The target is acylphosphatase from Dependentiae bacterium.

Target sequence: MKKCLKIMFSGDIPENFLKKSVQKYAQDLEIEGTAQHISSDQGVKIIACGLIETVEELLDVIHKEAAKIGIEDIQIEPFIKEKDYRGVFRIIE

Starting minibinder sequence: QSAEERRYWLNEMIYRRLLRLRRAAQRGEDPKYLAIRFRSVRRDYERQGYYARENDSPEQRELNRKIRRLLQELERRLARLLRRQ

Predicted structure:
């Protein structure tokens, strides 16, 4: 069963964090979606869609990677899929 | 998707995250990182408010009981693991 999550957090986030610590793992887990920086809040927004177990695994990875940069407060919302991500996970510049 | 369905979905996810955390603890993963994940899951559950509402379905009430029991179990387990360091 596929699920979509919106994952958001803020803080002093390195510019390469999304590529190195999110996109890499999402691609390895065959999760589709997007990640982007949100300049107004010094934060990030991640949309992850895939099998329940793989999306939950990505969430665990994101917690570990965020903890390494001092971020523990992460918002998670179920997201009704409104777009076709065409099986890829992209960083939106 | 109704607000009730969304609430159940969020709580089901909380429960599954706790089960994954328990399995990770059983496998001997680093308790410092497990504690960070545990605090995050507990915070997410608390932010959604407590789900013991008068009109909750039997399934929602049972899910909340499972979550509360697992939270208590994991809190005790992680405290013990951290003391052994």
């Amino acid at each position: 069963m596929k699920k979509c999550l919106k994952i958001m957090f803020s803080g002093d986030i390195p510019e390469n964090f999304l590529k190195k610590s999110v996109q890499k793992y999402a691609q390895d887990l065959e999760i589709e979606g997007t990640a982007q920086h949100i300049s107004s809040d010094q934060g990030v927004k991640i949309i992850a869609c895939g099998l329940i177990e793989t999306v939950e695994e990505l969430l665990d990875v994101i917690h570990k990677e965020a903890a390494k940069i001092g971020i523990e407060d992460i918002q998670i919302e179920p997201f009704i899929k409104e777009k076709d991500y065409r099986g890829v996970f992209r960083i939106i510049e | 998707q109704s607000a009730e369905e969304r609430r159940y979905w969020l709580n089901e996810m909380i429960y599954r995250r706790l089960l994954r955390l328990r399995r990770a603890a059983q496998r001997g993963e680093d308790p410092k990182y497990l504690a960070i994940r545990f605090r995050s899951v507990r915070r997410d559950y608390e932010r959604q408010g407590y789900y013991a509402r008068e009109n909750d379905s039997p399934e929602q009430r049972e899910l909340n009981r499972k979550i509360r029991r697992l939270l208590q179990e994991l809190e005790r387990r992680l405290a013990r693991l951290l003391r052994r360091q």

All structures and changes in binding described here were predicted by a computational model, and none was measured.

The first design put phenylalanine in place of the binder's Leu10, and the model expected binding to rise. Leucine, in the first helix, had rested against target Pro78. The larger ring kept that contact and also reached target Ile76, probably covering more of this nonpolar patch. This design became the parent, the basis for further substitutions.

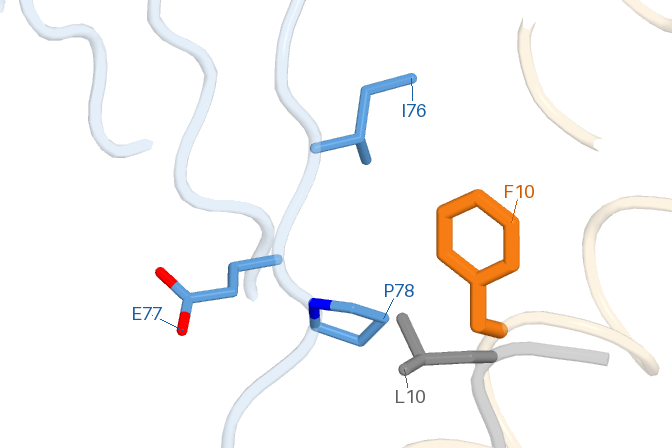
Phenylalanine in place of Leu10 beside target Ile76, Glu77 and Pro78, with the old side chain gray, the new one orange and target residues blue. Throughout, dashed lines are the polar contacts of just the one model drawn; only those that persist from model to model count as bonds in the text.

With serine in place of Gln48, in the binder's second helix, binding was presumably reduced. Glutamine had lain against target Gln75 and Ile76 and hydrogen-bonded to the Ile76 backbone. Serine, apparently too short to do the same, made no lasting contact, and Gln48 was kept.

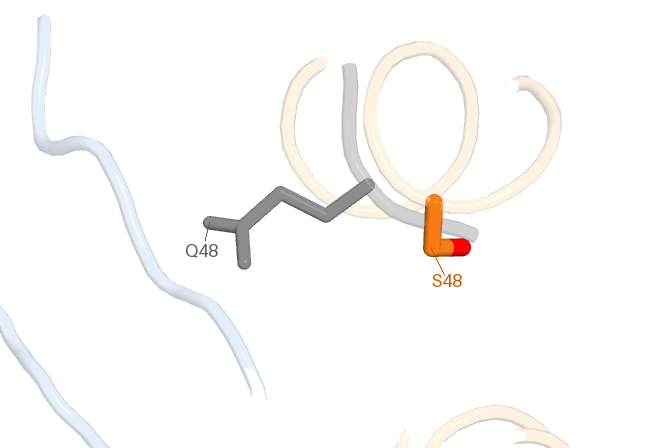
Serine in place of Gln48, with the old binder overlaid on the new pose and no target residue near enough to draw.

Valine in place of Met13, together with asparagine in place of Asp44, left the binder's predicted hold much tighter. Methionine had touched target Leu5, Glu56, Leu59 and Ile76, whereas valine touched only Leu5. Aspartate had hydrogen-bonded to target His63, while asparagine bonded to the backbone of target Ile74 and Ile76. An amide can both donate and accept hydrogen bonds, which may suit an exposed stretch of backbone. Neither substitution was tested alone, and both entered the parent.

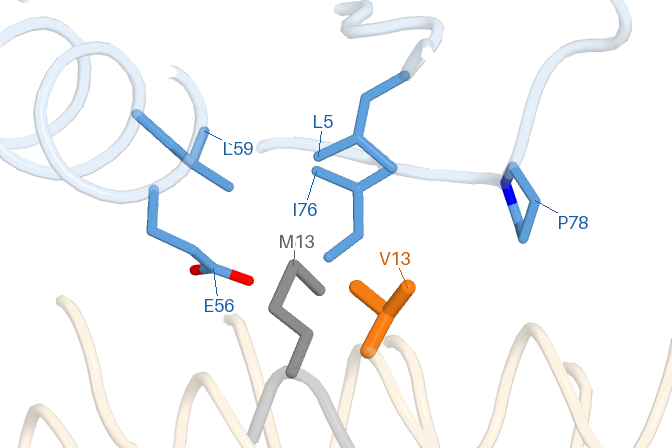
Valine in place of Met13, with target Leu5, Glu56, Leu59, Ile76 and Pro78.

With glutamine in place of both Arg37 and Asn44, computed binding came out far weaker than for the parent. Gln37 touched target His63 and Lys64 but gave up arginine's salt bridge to target Asp60. Gln44 lay against target Ile74 without asparagine's backbone hydrogen bonds, suggesting that the extra carbon misplaced the amide. Either loss could have mattered, and the pair was dropped.

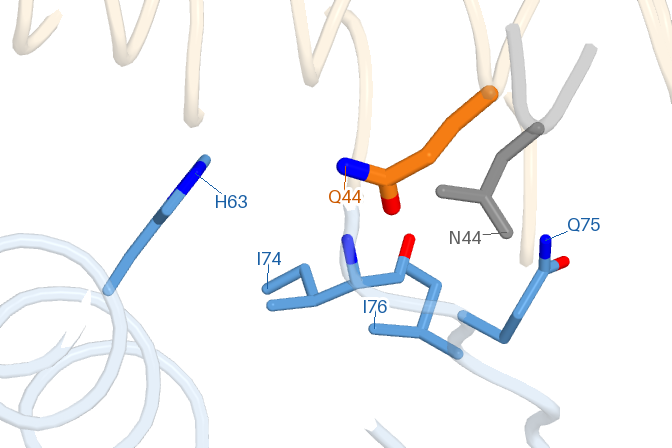
Glutamine in place of Asn44, with target His63, Ile74, Gln75 and Ile76.

The next design had glutamate in place of Trp9, isoleucine in place of Arg16, lysine in place of Arg20 and threonine in place of Arg37. Predicted binding went down sharply. Glu9 paired with target Lys3 but lacked tryptophan's packing against target Pro78 and Ile80, while Ile16 touched target Ile52 and Glu56. Lys20 paired with target Glu56 instead of Glu53 and Asp60, and Thr37 lost its own link to Asp60. Removing positive charge opposite this acidic helix was a plausible cost, and the parent stayed.

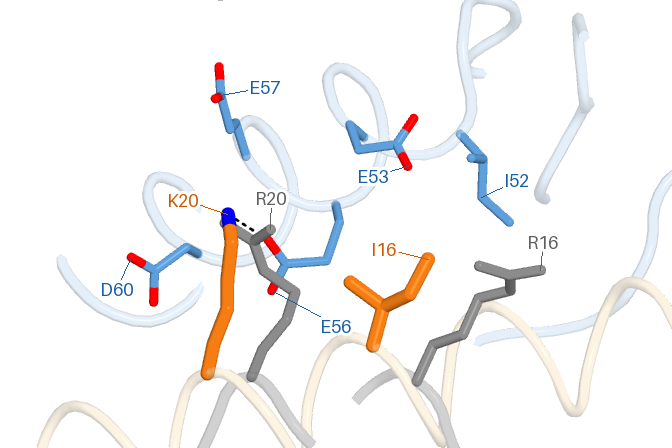
Lysine in place of Arg20 and isoleucine in place of Arg16, with target Ile52, Glu53, Glu56, Glu57 and Asp60.

For asparagine in place of Arg47, the model expected binding to fall steeply. This second-helix arginine had formed a salt bridge with target Asp73 and leaned on target Gln75. The shorter, neutral asparagine engaged neither, so reach and charge both seemed useful here in this parent. Arg47 was retained.

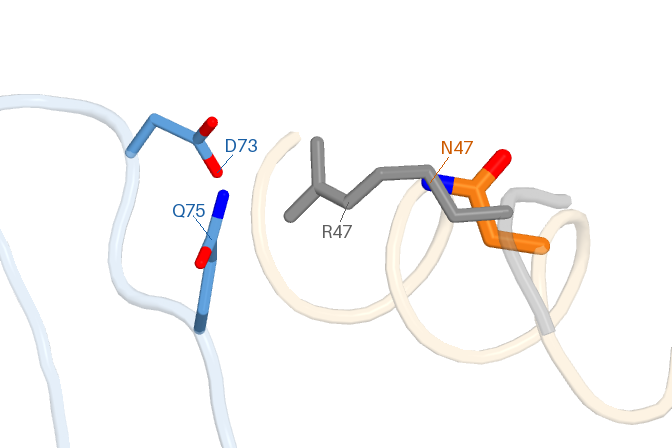
Asparagine in place of Arg47, with target Asp73 and Gln75.

With serine in place of Arg37 and histidine in place of Ser40, binding was presumably much reduced, although the model could not place this binder reliably. In the parent, Arg37 had paired with target Asp60, and Ser40 had hydrogen-bonded to the backbone of target Ile74. Histidine may have been too bulky, but the uncertain structure could not show that. Neither substitution was kept.

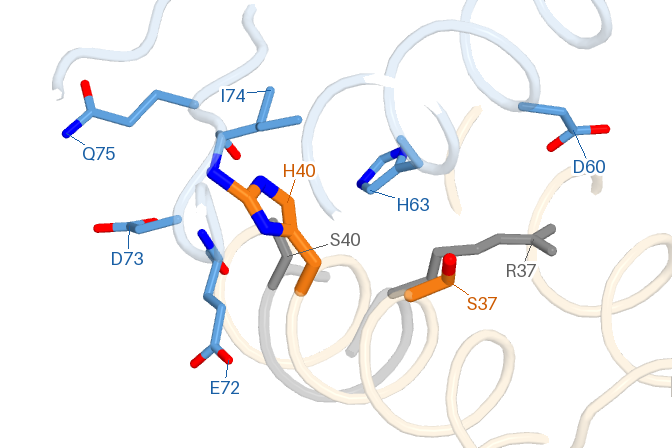
Histidine in place of Ser40 and serine in place of Arg37, with target Asp60, His63, Glu72, Asp73, Ile74 and Gln75.

Methionine in place of Phe10, along with glutamine in place of Arg20, left the modelled hold far looser than the parent's. Methionine still lay on target Pro78, exchanging a contact with Glu77 for one with Ile76. Gln20 offered target Asp60 a neutral hydrogen bond where arginine had made salt bridges to it and Glu53. The lost charge, the lost ring or both may have been responsible, and the design was set aside.

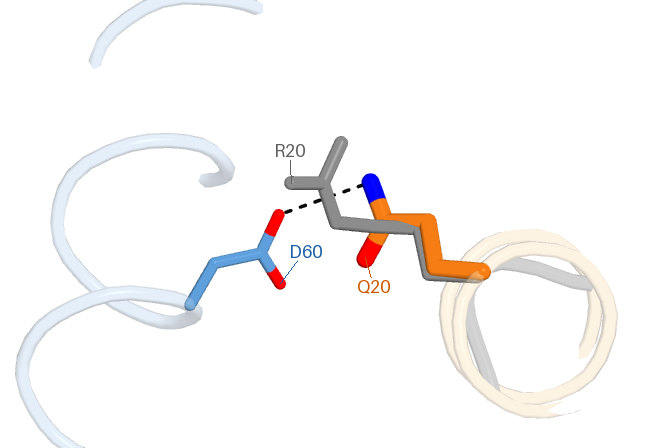
Glutamine in place of Arg20 near target Asp60, with the old binder overlaid on the new pose.

With proline in place of Arg20 and leucine in place of Arg37, predicted binding came out weaker. Pro20 made no persistent contact, and proline also tends to disrupt helices. Leu37 preserved the packing against target His63, but neither new residue could pair with target Asp60 as the arginines had. The parent was unchanged.

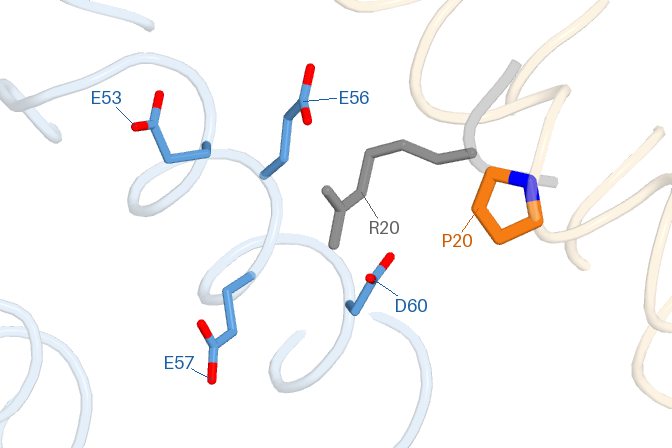
Proline in place of Arg20, with target Glu53, Glu56, Glu57 and Asp60.

When tryptophan was put in place of both Tyr33 and Arg43, computed binding went down. Tyrosine had only grazed target Lys64, whereas Trp33 spread over target His63, Lys64 and Ala67. Trp43 lay on target Asp73 and Gln75, but the salt bridges to Asp73 from binder Arg43 and Arg47 disappeared. The added surface seemingly did not make up for the lost charge pairing, and neither tryptophan was kept.

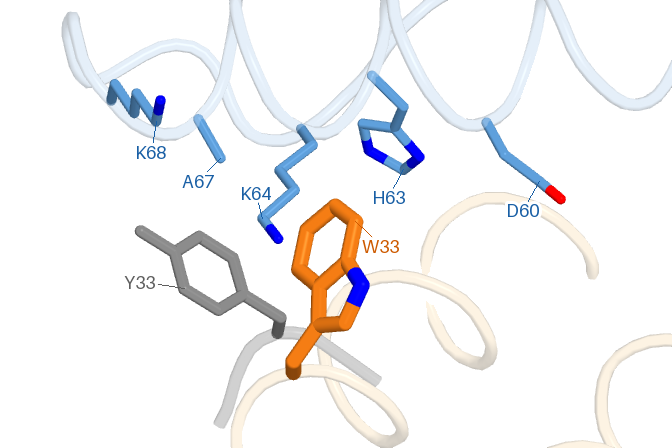
Tryptophan in place of Tyr33, with target Asp60, His63, Lys64, Ala67 and Lys68.

For glutamate in place of Arg39, the model expected binding to fall. This second-helix arginine had formed a salt bridge with target Glu72. Glutamate made no stable contact and would tend to be repelled by that acidic loop, so Arg39 stayed.

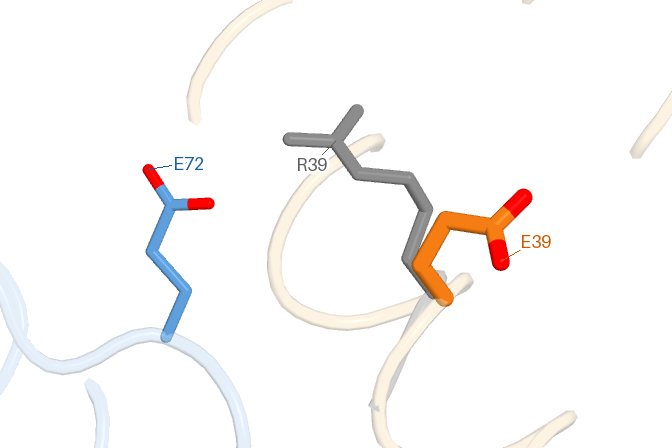
Glutamate in place of Arg39, with target Glu72.

Another design combined phenylalanine in place of Arg16, methionine in place of Arg17, tyrosine in place of Arg43 and glutamine in place of Arg47. Binding was presumably greatly reduced. Phe16 touched target Ile52 and Glu56. Met17 kept the contact with target Leu59 but lost arginine's polar links to target Glu56 and Asp60, while Tyr43 and Gln47 let go of target Asp73. Losing charge pairs on both binder helices was a likely cause, and the set was discarded.

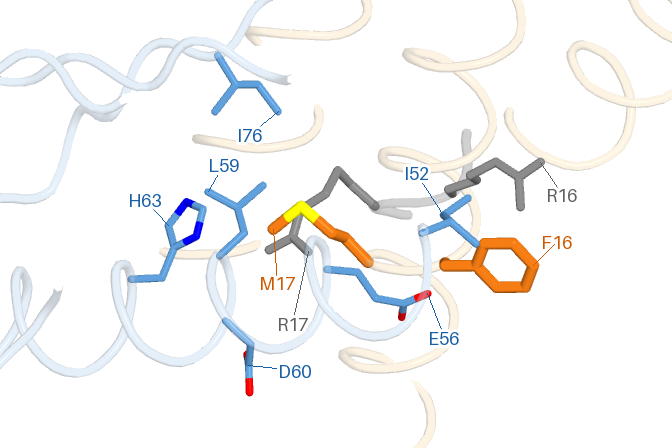
Methionine in place of Arg17 and phenylalanine in place of Arg16, with target Ile52, Glu56, Leu59, Asp60, His63 and Ile76.

Glutamine in place of Glu12, with tyrosine in place of Arg17, left the predicted hold tighter. Gln12 settled against target Ile52, where glutamate had made no regular contact, and removed a negative charge near an acidic surface. Tyr17 surrendered arginine's salt bridges but lay along target Glu56, Leu59, Asp60 and His63 and hydrogen-bonded to Asp60. A broad ring with a polar tip may fit this mixed surface well, although the credit could not be divided. This design became the parent.

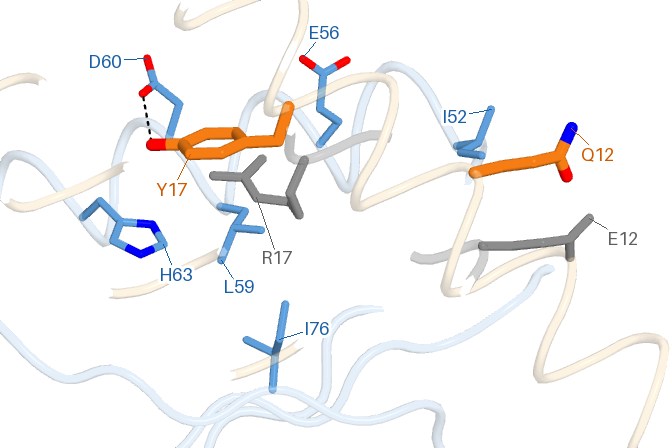
Tyrosine in place of Arg17 and glutamine in place of Glu12, with target Ile52, Glu56, Leu59, Asp60, His63 and Ile76.

With phenylalanine in place of Trp9 and asparagine in place of Arg16, modelled binding came out weaker than for the new parent. Phenylalanine occupied much the same site as tryptophan, against target Lys3, Cys4, Leu5 and Ile52. Asn16 hydrogen-bonded to target Glu56 but lost arginine's salt bridge there and its packing against target Ile52 and Glu53. That made position 16 the likelier source of the decline, and the pair was not adopted.

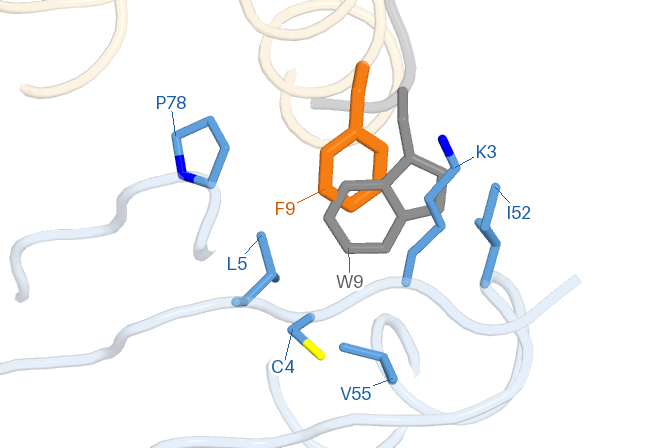
Phenylalanine in place of Trp9, with target Lys3, Cys4, Leu5, Ile52, Val55 and Pro78.

With tryptophan in place of Asn44, predicted binding went down. The large ring reached target Leu59 and His63 and still hydrogen-bonded to the backbone of target Ile74, but the bond to the Ile76 backbone was lost. As with glutamine earlier, this suggested that precise backbone pairing mattered more here than size. Asn44 remained.

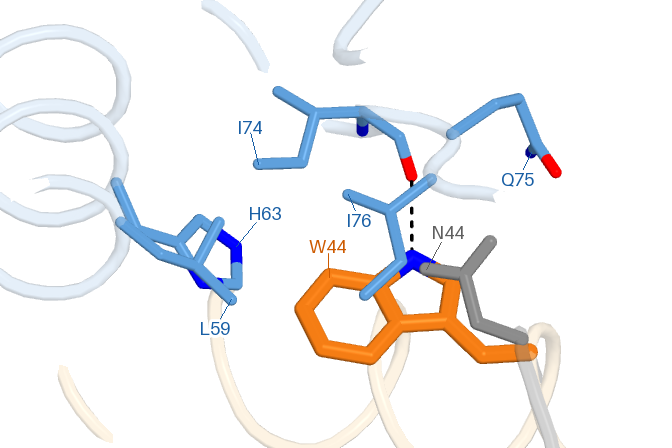
Tryptophan in place of Asn44, with target Leu59, His63, Ile74, Gln75 and Ile76.

For phenylalanine in place of Trp9, valine in place of Phe38, asparagine in place of Ser40 and alanine in place of Gln48, the model expected binding to rise. Phe9 touched the same target residues as tryptophan, and position 38 made no sustained contact before or after. Asn40 kept serine's hydrogen bonds to target His63 and the Ile74 backbone while adding packing against Ile74. Ala48 gave up the bond to the target's Ile76 backbone but nestled against Glu77 and Pro78.

Elsewhere, binder Val13 gained contacts with target Leu5, Val55 and Glu56, while binder Tyr17 and Arg37 lost their polar links to target Asp60. A closer overall fit may have outweighed those losses, but no single substitution could be credited. All four passed into the parent.

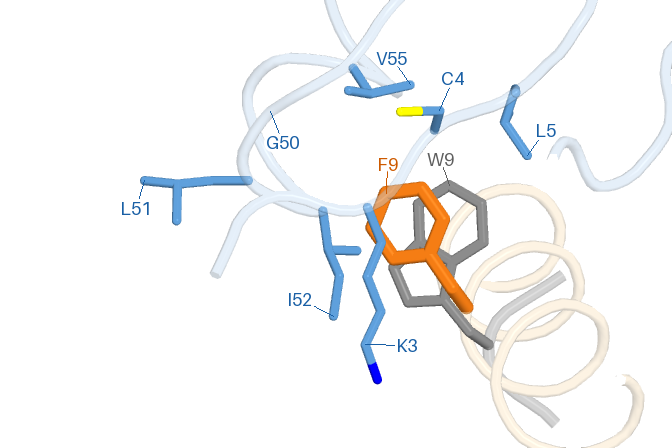
Phenylalanine in place of Trp9, with target Lys3, Cys4, Leu5, Gly50, Leu51, Ile52 and Val55.

With methionine in place of Arg6 and tyrosine in place of Arg47, binding was presumably maintained. Met6 kept arginine's packing against target Phe79 and Ile80 and also reached Lys3. In this parent Arg47 no longer paired with target Asp73 and only brushed Gln75 and Ile76, and tyrosine was similarly remote. That may explain why replacing it was tolerated now, though costly earlier. The parent was retained.

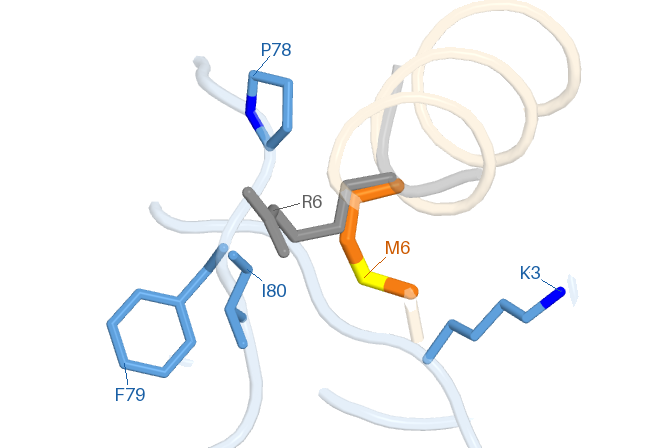
Methionine in place of Arg6, with target Lys3, Pro78, Phe79 and Ile80.

Leucine in place of Ile36 left the computed hold about as it was. Isoleucine, in the second helix, had rested on target Glu72, which leucine only skimmed. This contact between a nonpolar and a charged side chain probably contributed little, and Ile36 stayed.

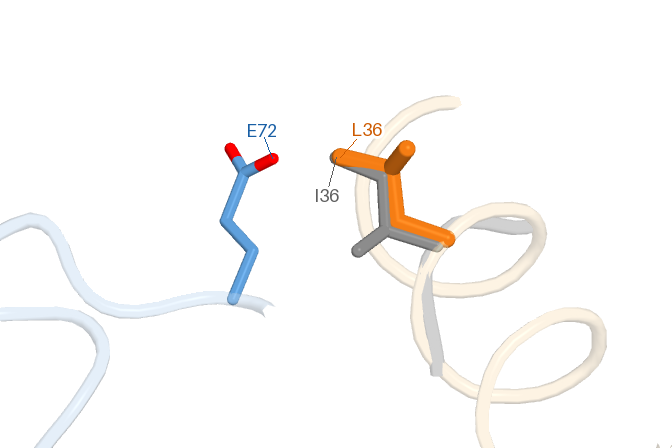
Leucine in place of Ile36, with target Glu72.

The best design overall was the one that introduced Phe9, Val38, Asn40 and Ala48, having inherited Phe10, Gln12, Val13, Tyr17 and Asn44. Its interface was modelled with confidence, and it was predicted to bind far more strongly than the starting binder.

Final sequence: QSAEERRYFFNQVIYRYLLRLRRAAQRGEDPKYLAIRVRNVRRNYERAGYYARENDSPEQRELNRKIRRLLQELERRLARLLRRQ

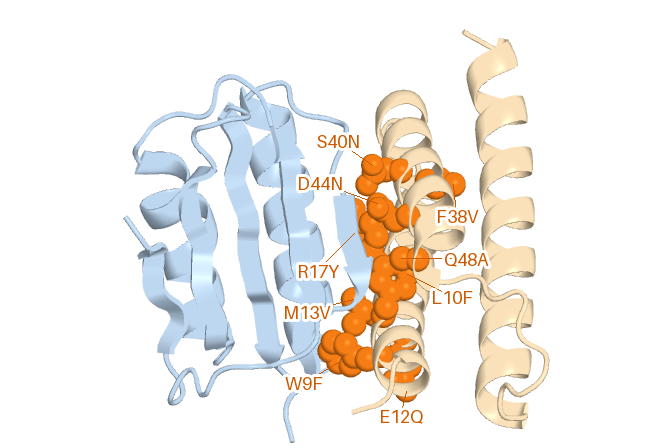
The whole final complex, with the target pale blue, the binder pale orange and side chains that differ from the start as orange spheres.

Taken together, the predictions favored nonpolar packing from the binder's first helix, with aromatic rings at positions 9 and 10 and valine at 13 covering target Leu5, Ile52, Val55, Ile76 and Pro78. Along the target's acidic helix, they favored neutral glutamine at binder position 12, tyrosine at 17 against target Leu59 and His63, and arginines at 16 and 20 facing target Glu56 and Asp60.

On the second helix, they favored short amides at binder positions 40 and 44, hydrogen-bonding to the backbone of target Ile74 and Ile76, with alanine at 48 beside target Pro78. Arginine was preferred at binder position 37, by target His63, and at 39 and 43, near the target's Glu72 and Asp73 loop. Many of these preferences came from combined substitutions and were therefore less certain.

The predictions argued against larger side chains at binder position 44, serine at 48, negative charge at 39, and giving up a salt bridge without a well-fitting replacement. Extra contact alone did not ensure better predicted binding, and a position's value could shift as the rest of the interface changed.